User: What surface does this nanobody cover on its target, a bacterial FeoA family protein?
The target sequence: MPLIFAEKGKSCFITDIQGRDKTKTFLSSLGFIPGNEVMVVSEVSGNLIVMVQGSRLAVDRNLATRIHVA
The starting nanobody: QVQLVESGGGLVQAGGSLRLSCTASGRTVDDLVMAWFRQAPGKERDRVSAIGPGVGIMWYHDSVKGRFTISRDNAKNTVYLQMNSLKPEDTAVYYCAAATDPSPFNGDNYDYWGQGTQVTVSS

The two are predicted to dock like this:
Amino acid sequence: MPLIFAEKGKSCFITDIQGRDKTKTFLSSLGFIPGNEVMVVSEVSGNLIVMVQGSRLAVDRNLATRIHVA
Amino acid sequence: QVQLVESGGGLVQAGGSLRLSCTASGRTVDDLVMAWFRQAPGKERDRVSAIGPGVGIMWYHDSVKGRFTISRDNAKNTVYLQMNSLKPEDTAVYYCAAATDPSPFNGDNYDYWGQGTQVTVSS
């Protein structure tokens, strides 16, 4: 399912990331890789605050629809 | 070869809002890691927020989370810092910074810097 529908406070596993190769390379460097955990912590001004590899990052809604989790 | 010009600073009362702008020339902001830093008198320069190249990934320092928002307008080649619920401790010179290598997204080693814009928050 898209990350934007994930339950807050529960860890999910990334299954797929839609997009161009250069975007995927940057996202991989931050830990957005299929098989890695991600958790939605909160939402601020339409951005999801997520934890990935110990980092707290904001993900905009467009990107949150392109990251898929299980 | 990238030039950055900040604007939008000023004097504001606590609880108020300001929006800072950083207009780039020489390269598109969509290809750069863009960040805002601030330096208060007698303190070291600290990173406030950053936005990734061509993708909606942002970072915020814990002291500004929920109050500040970084954004990008590619049509104007401009990055913004919307600052809400300002506190006296937000008083600083704010600097726009850019990096061509995405590695600095989580760090402080940026290639290009603006001149800075003063933000003063009164009690």

Reply: It covers a hydrophobic patch around the target's helical Phe26, Leu30 and Leu63, plus a neighbouring strand containing Leu57 and Ala58, using mainly CDR2 and CDR3. Every structure and outcome here is computed, and none is measured. Numbering is sequential along each chain, with no antibody scheme.

User: With the starting design as template, are binder mutations to glutamate in place of Asp31 and leucine in place of Phe105 predicted to be neutral?

Reply: No, they are predicted to be very detrimental. Asp31 only grazes the target's Lys22, whereas Phe105 lies against its Phe26, Leu30 and Leu57. The variant has no reliable pose. Losing the ring is a plausible cause, but the mutations aren't separated.

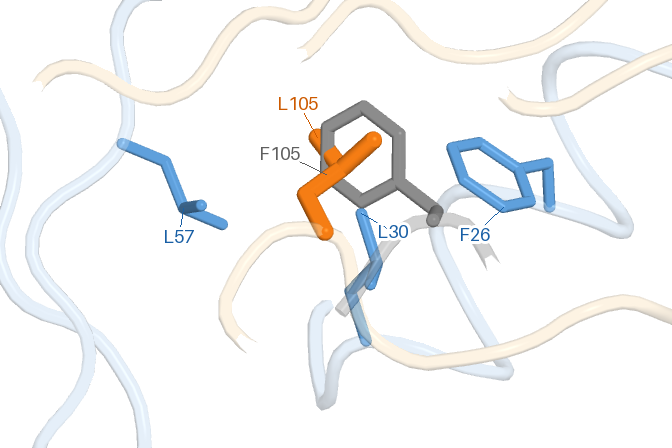
Leucine (orange) in place of Phe105 (gray), with the target's Phe26, Leu30 and Leu57 (blue). Throughout, dashed lines are the polar contacts of just the one model drawn; only those that persist from model to model count as bonds in the text.

User: If the binder carried leucine in place of Gly56, would predicted binding get stronger?

Reply: No, it is expected to weaken instead. Leucine keeps the backbone hydrogen bond to the target's Asp60 and rests against that residue, but a greasy side chain probably suits a carboxylate poorly. The binder's Val55 and Ile57 also lose touch with the target's Leu63 and Phe32, respectively.

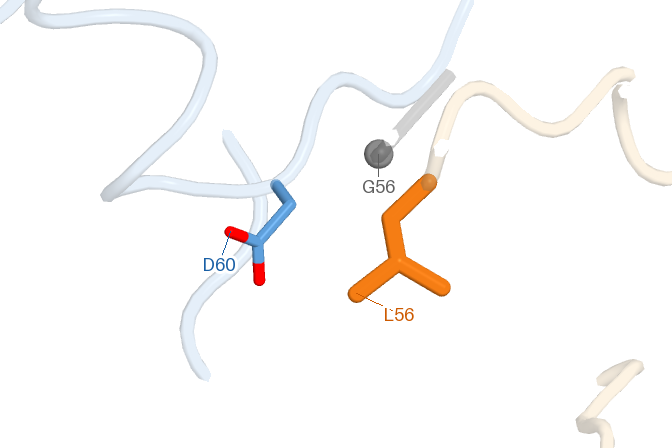
Leucine in place of Gly56, with the target's Asp60.

User: Do proline in place of Gly56 and tyrosine in place of Ile57 weaken the modelled interaction?

Reply: Yes, the modelled interaction weakens greatly, with no dependable pose. Proline lacks a backbone NH and may disturb the pairing with the target's Asp60. Tyrosine may be too large where Ile57 nestles among the target's Leu27, Leu30, Phe32 and Leu63.

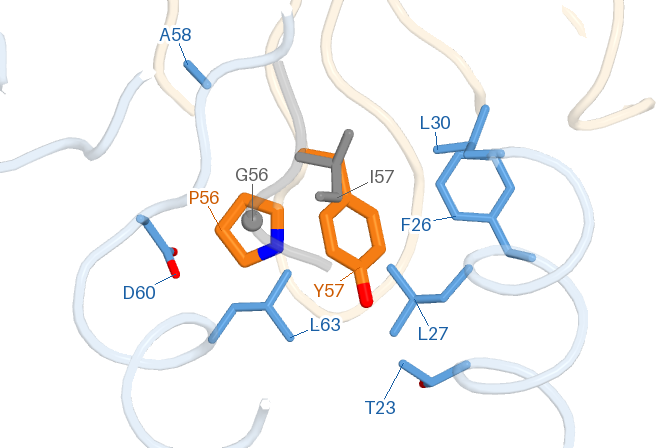
Tyrosine in place of Ile57 and proline in place of Gly56, laid onto the template's pose near the target's Leu27, Leu30, Asp60 and Leu63.

User: How would you categorise lysine in place of Pro53 with valine in place of Pro102?

Reply: Strongly affinity-reducing, by prediction. Both prolines lean on the target's Phe26, and without them no convincing complex emerges. Their rings may both stiffen the loops and cradle that aromatic side chain.

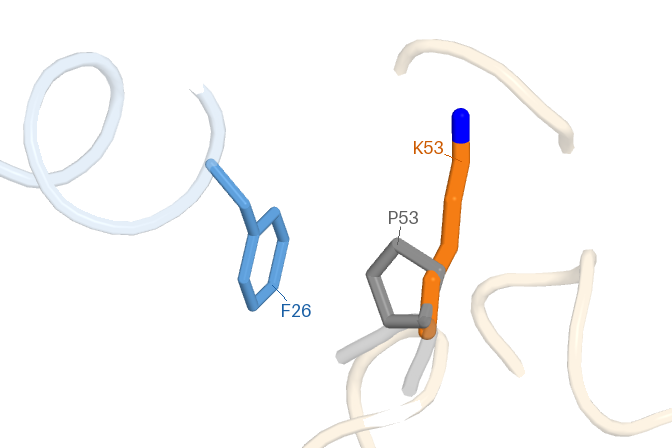
Lysine in place of Pro53, with the target's Phe26.

User: Would I regret ordering tyrosine in place of Pro102 with threonine in place of Phe105?

Reply: Probably; predicted binding gets far worse, and the pose is uncertain. Both original residues touch the target's Phe26, and small, polar threonine seems unlikely to cover what Phe105 does.

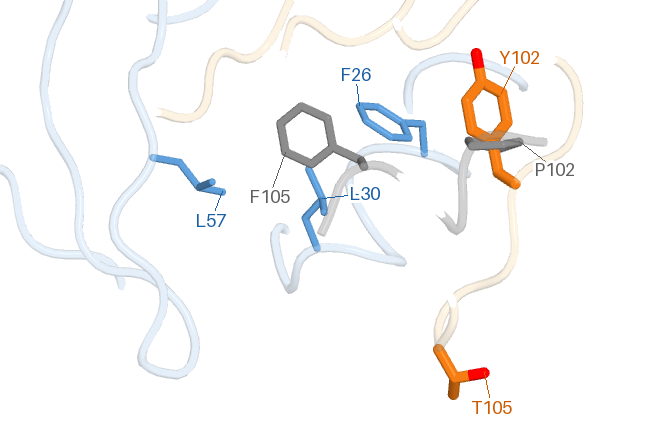
Tyrosine in place of Pro102 and threonine in place of Phe105, laid onto the template's pose by the target's Phe26, Leu30 and Leu57.

User: Is asparagine in place of Gly56, with leucine in place of Asn106, a neutral change in the predictions?

Reply: No, it is predicted to be beneficial, and this variant becomes the template. Asn56 keeps the backbone bond and sets a polar side chain against the target's Asp60. Leu106 turns a glancing contact with the target's Leu30 into hydrophobic packing. Either could drive the gain, which comes even though the binder's Val55 and Ile57 let go of the target's Leu63 and Phe32.

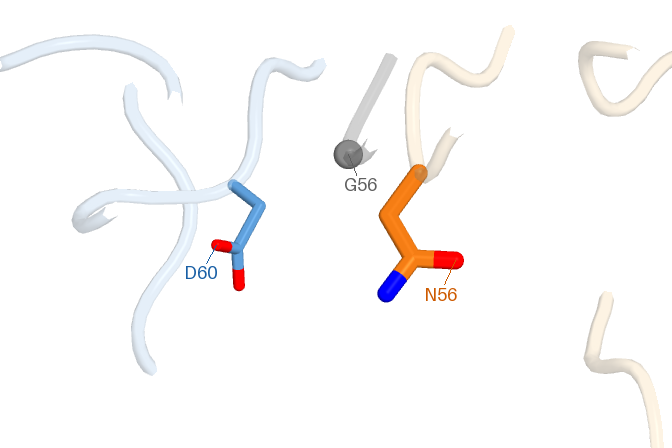
Asparagine in place of Gly56, with the target's Asp60.

User: With aspartate in place of Gly52 and isoleucine in place of Leu106, would modelled binding strengthen?

Reply: No, it is expected to weaken sharply, and the binder can't be placed reliably. Gly52 just brushes the target's Phe26, so aspartate may force charge into a tight, nonpolar space. Isoleucine's branching might also alter the fit against the target's Leu30.

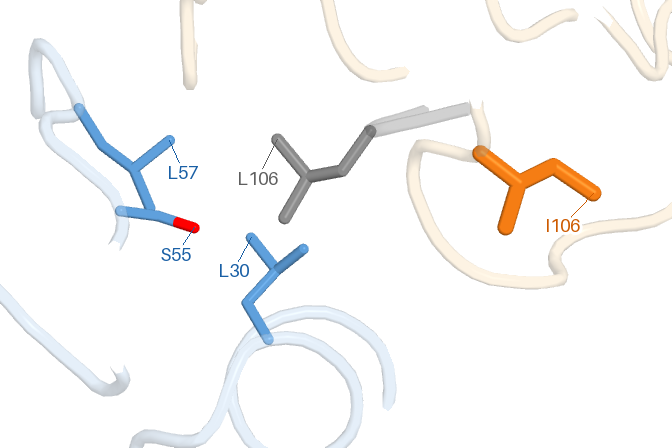
Isoleucine in place of Leu106, laid onto the template's pose near the target's Leu30, Ser55 and Leu57.

User: Does glycine in place of Pro104 weaken the predicted interaction?

Reply: No, the predicted interaction tightens, and the template takes on Gly104. Neither residue touches the target consistently, and the binder's Ile57 even loses a contact with the target's Phe26. The contacts don't explain the gain; perhaps CDR3 settles more easily.

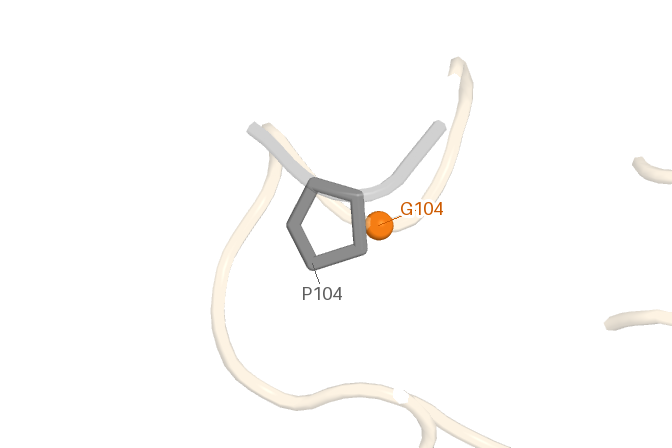
Glycine in place of Pro104, with no target residue close enough to be drawn.

User: Which category fits leucine in place of Ile57 together with leucine in place of Ala99?

Reply: Affinity-enhancing, as modelled, and both mutations enter the template. The binder's new Leu57 gives up the target's Leu27 but gains Phe26 and Phe32, while keeping the target's Leu30, Leu57, Val59 and Leu63. The binder's Val55 regains Leu63 and Asn56 adds a hydrogen bond to Asp60, although Phe105 loses the target's Leu57. Position 99 makes no lasting contact either way, so a better fit at 57 is the likelier explanation, though it isn't isolated.

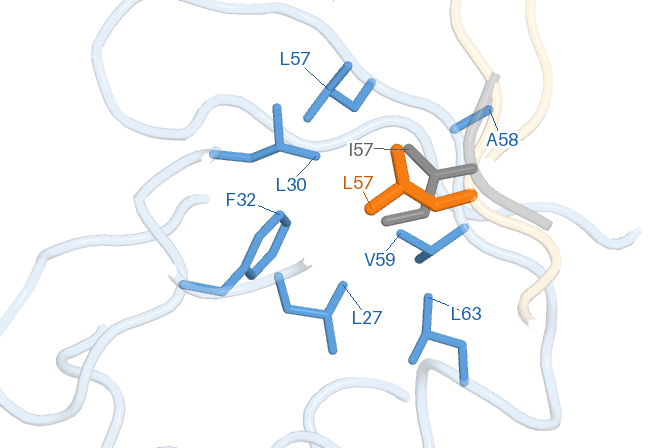
Leucine in place of Ile57, among the target's Leu27, Leu30, Phe32, Leu57, Val59 and Leu63.

User: Is arginine in place of Leu57, with isoleucine in place of Pro102, an order I'd regret?

Reply: Probably; expected binding is much worse, with no trustworthy pose. Arginine would bring a charge into the hydrophobic cluster around the binder's Leu57, and the proline resting on the target's Phe26 goes too.

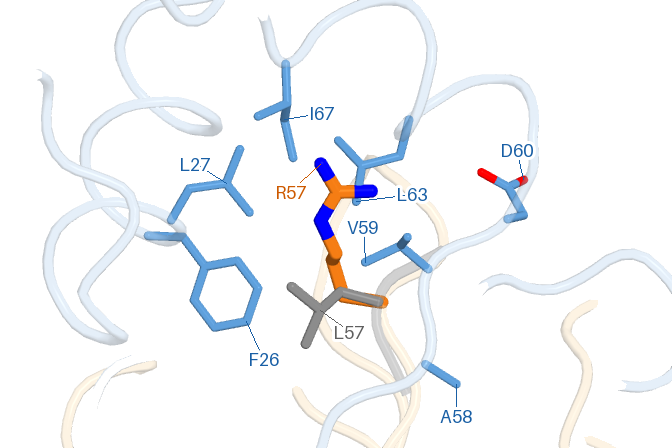
Arginine in place of the binder's Leu57, laid onto the template's pose near the target's Phe26, Leu27, Val59 and Leu63.

User: Is tryptophan in place of Asn56 neutral for predicted binding?

Reply: No, it is predicted to be detrimental. Tryptophan still lies against the target's Asp60 and keeps the backbone bond, but asparagine's additional hydrogen bond disappears. As with leucine here, hydrophobic bulk seems a poor partner for this acid.

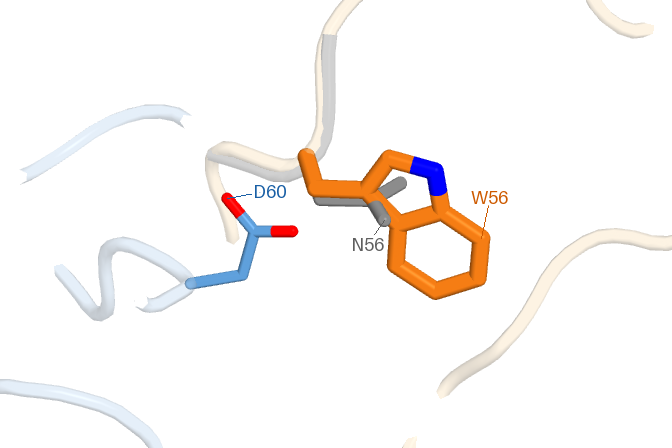
Tryptophan in place of Asn56, with the target's Asp60.

User: If the binder carried glutamine in place of Gly52 and alanine in place of Pro102, would it be expected to bind more strongly?

Reply: No, predicted binding falls steeply, and no pose is convincing. Glutamine may crowd the target's Phe26, while alanine offers that ring less surface than proline. Either could be responsible.

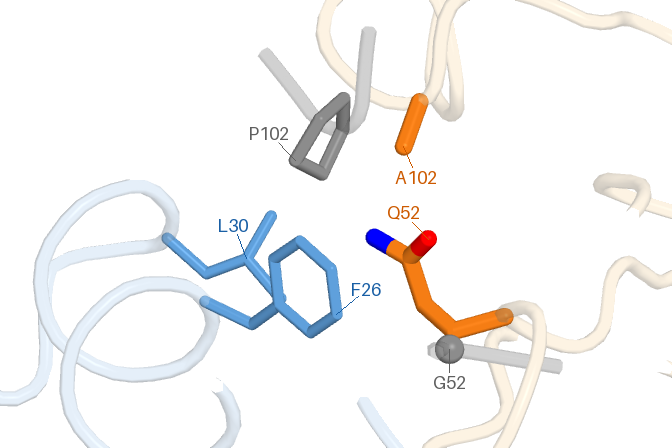
Alanine in place of Pro102 and glutamine in place of Gly52, with the target's Phe26 and Leu30.

User: Does tyrosine in place of Phe105 weaken the computed interaction?

Reply: Yes, the computed interaction is far weaker. The ring still meets the target's Phe26 and Leu30, and the binder's Leu57 slips off the target's Val59. That hardly accounts for so large a drop, but the added hydroxyl may be costly in nonpolar surroundings.

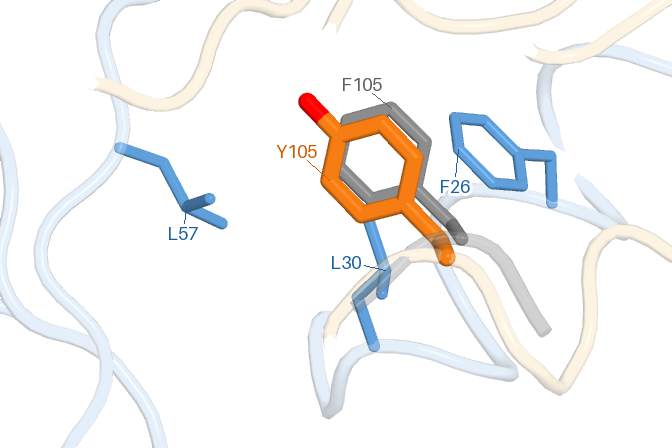
Tyrosine in place of Phe105, with the target's Phe26, Leu30 and Leu57.

User: How do you classify threonine in place of Pro102 plus leucine in place of Phe105?

Reply: Markedly affinity-reducing in the predictions. Both new residues still touch the target's Phe26, but Leu105 doesn't reach its Leu30. Shorter reach and the loss of proline's rigidity may each contribute.

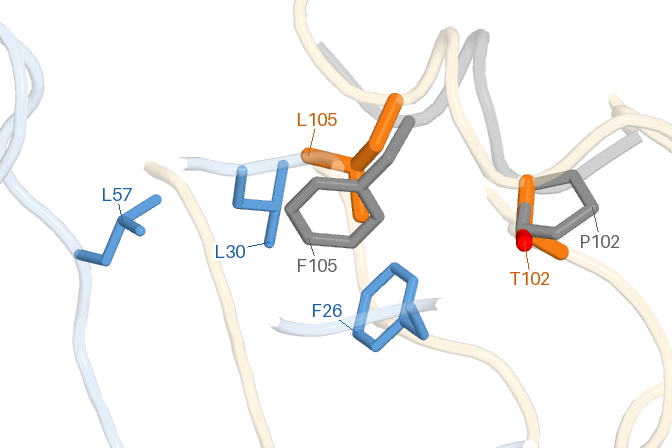
Leucine in place of Phe105 and threonine in place of Pro102, with the target's Phe26, Leu30 and Leu57.

User: Would I regret leucine in place of Val55 with phenylalanine in place of Leu57?

Reply: Probably; modelled binding is far poorer, and the pose is unresolved. Val55 fits against the target's Thr23, Phe26 and Leu63, and the binder's Leu57 shares the last two. Enlarging both may overfill the site, even with hydrophobic side chains.

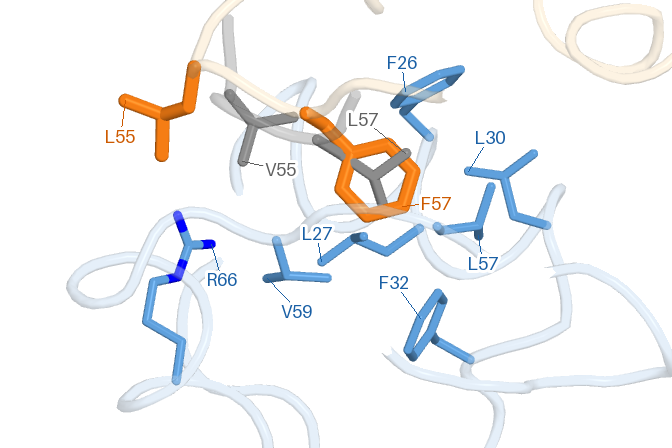
Phenylalanine in place of the binder's Leu57 and leucine in place of Val55, near the target's Phe26, Leu27, Leu30 and Phe32.

User: Are lysine in place of Met58 and tryptophan in place of Pro102 predicted to be neutral?

Reply: No, they are predicted to be highly detrimental. Lysine keeps the backbone bond to the target's Ala58 but loses methionine's packing there. Tryptophan touches the target's Phe26 and also reaches Lys22. Meanwhile the binder's Asn56 loses its backbone bond to Asp60, and its Leu57 leaves Val59, suggesting that CDR2 shifts.

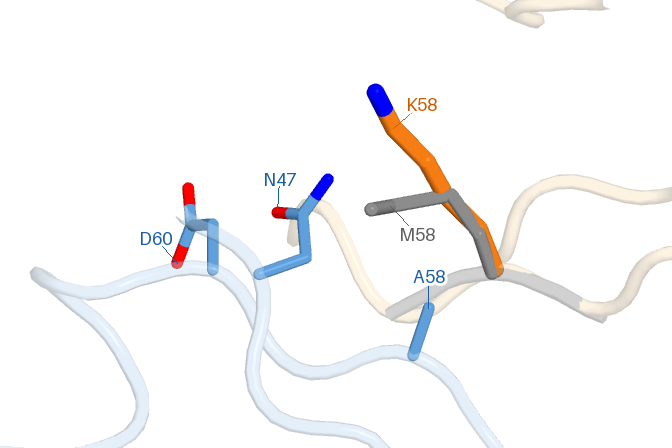
Lysine in place of Met58, with the target's Asn47, Ala58 and Asp60.

User: Which design comes out best overall?

Reply: The template carrying Asn56, Leu57, Leu99, Gly104 and Leu106. Its interface is confidently modelled, and its predicted binding is far better than the starting design's.
Its sequence: QVQLVESGGGLVQAGGSLRLSCTASGRTVDDLVMAWFRQAPGKERDRVSAIGPGVNLMWYHDSVKGRFTISRDNAKNTVYLQMNSLKPEDTAVYYCAALTDPSGFLGDNYDYWGQGTQVTVSS

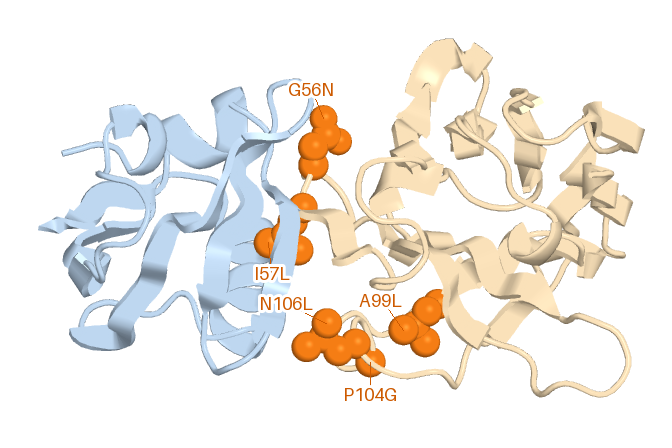
The whole final complex, with the target pale blue, the binder pale orange and side chains that differ from the start as orange spheres.

User: So what does this target want from a binder?

Reply: The predictions favor closely fitted, nonpolar side chains around the target's Phe26 and Leu30: the binder's Pro53, Val55, Leu57, Pro102, Phe105 and Leu106. They also favor backbone pairing from the binder's Met58 to the target's Ala58 and from Asn56 to Asp60, with asparagine adding a polar contact. Nearby, the binder's Trp59 and Tyr60 cover the target's strand, and glycine is preferred to proline at binder position 104.

They disfavor hydrophobic bulk at binder position 56 and a hydroxyl on Phe105. Enlarging Gly52, replacing Pro53 or Pro102, and putting a charged or aromatic residue at 57 also look best avoided, though that evidence comes only from paired mutations.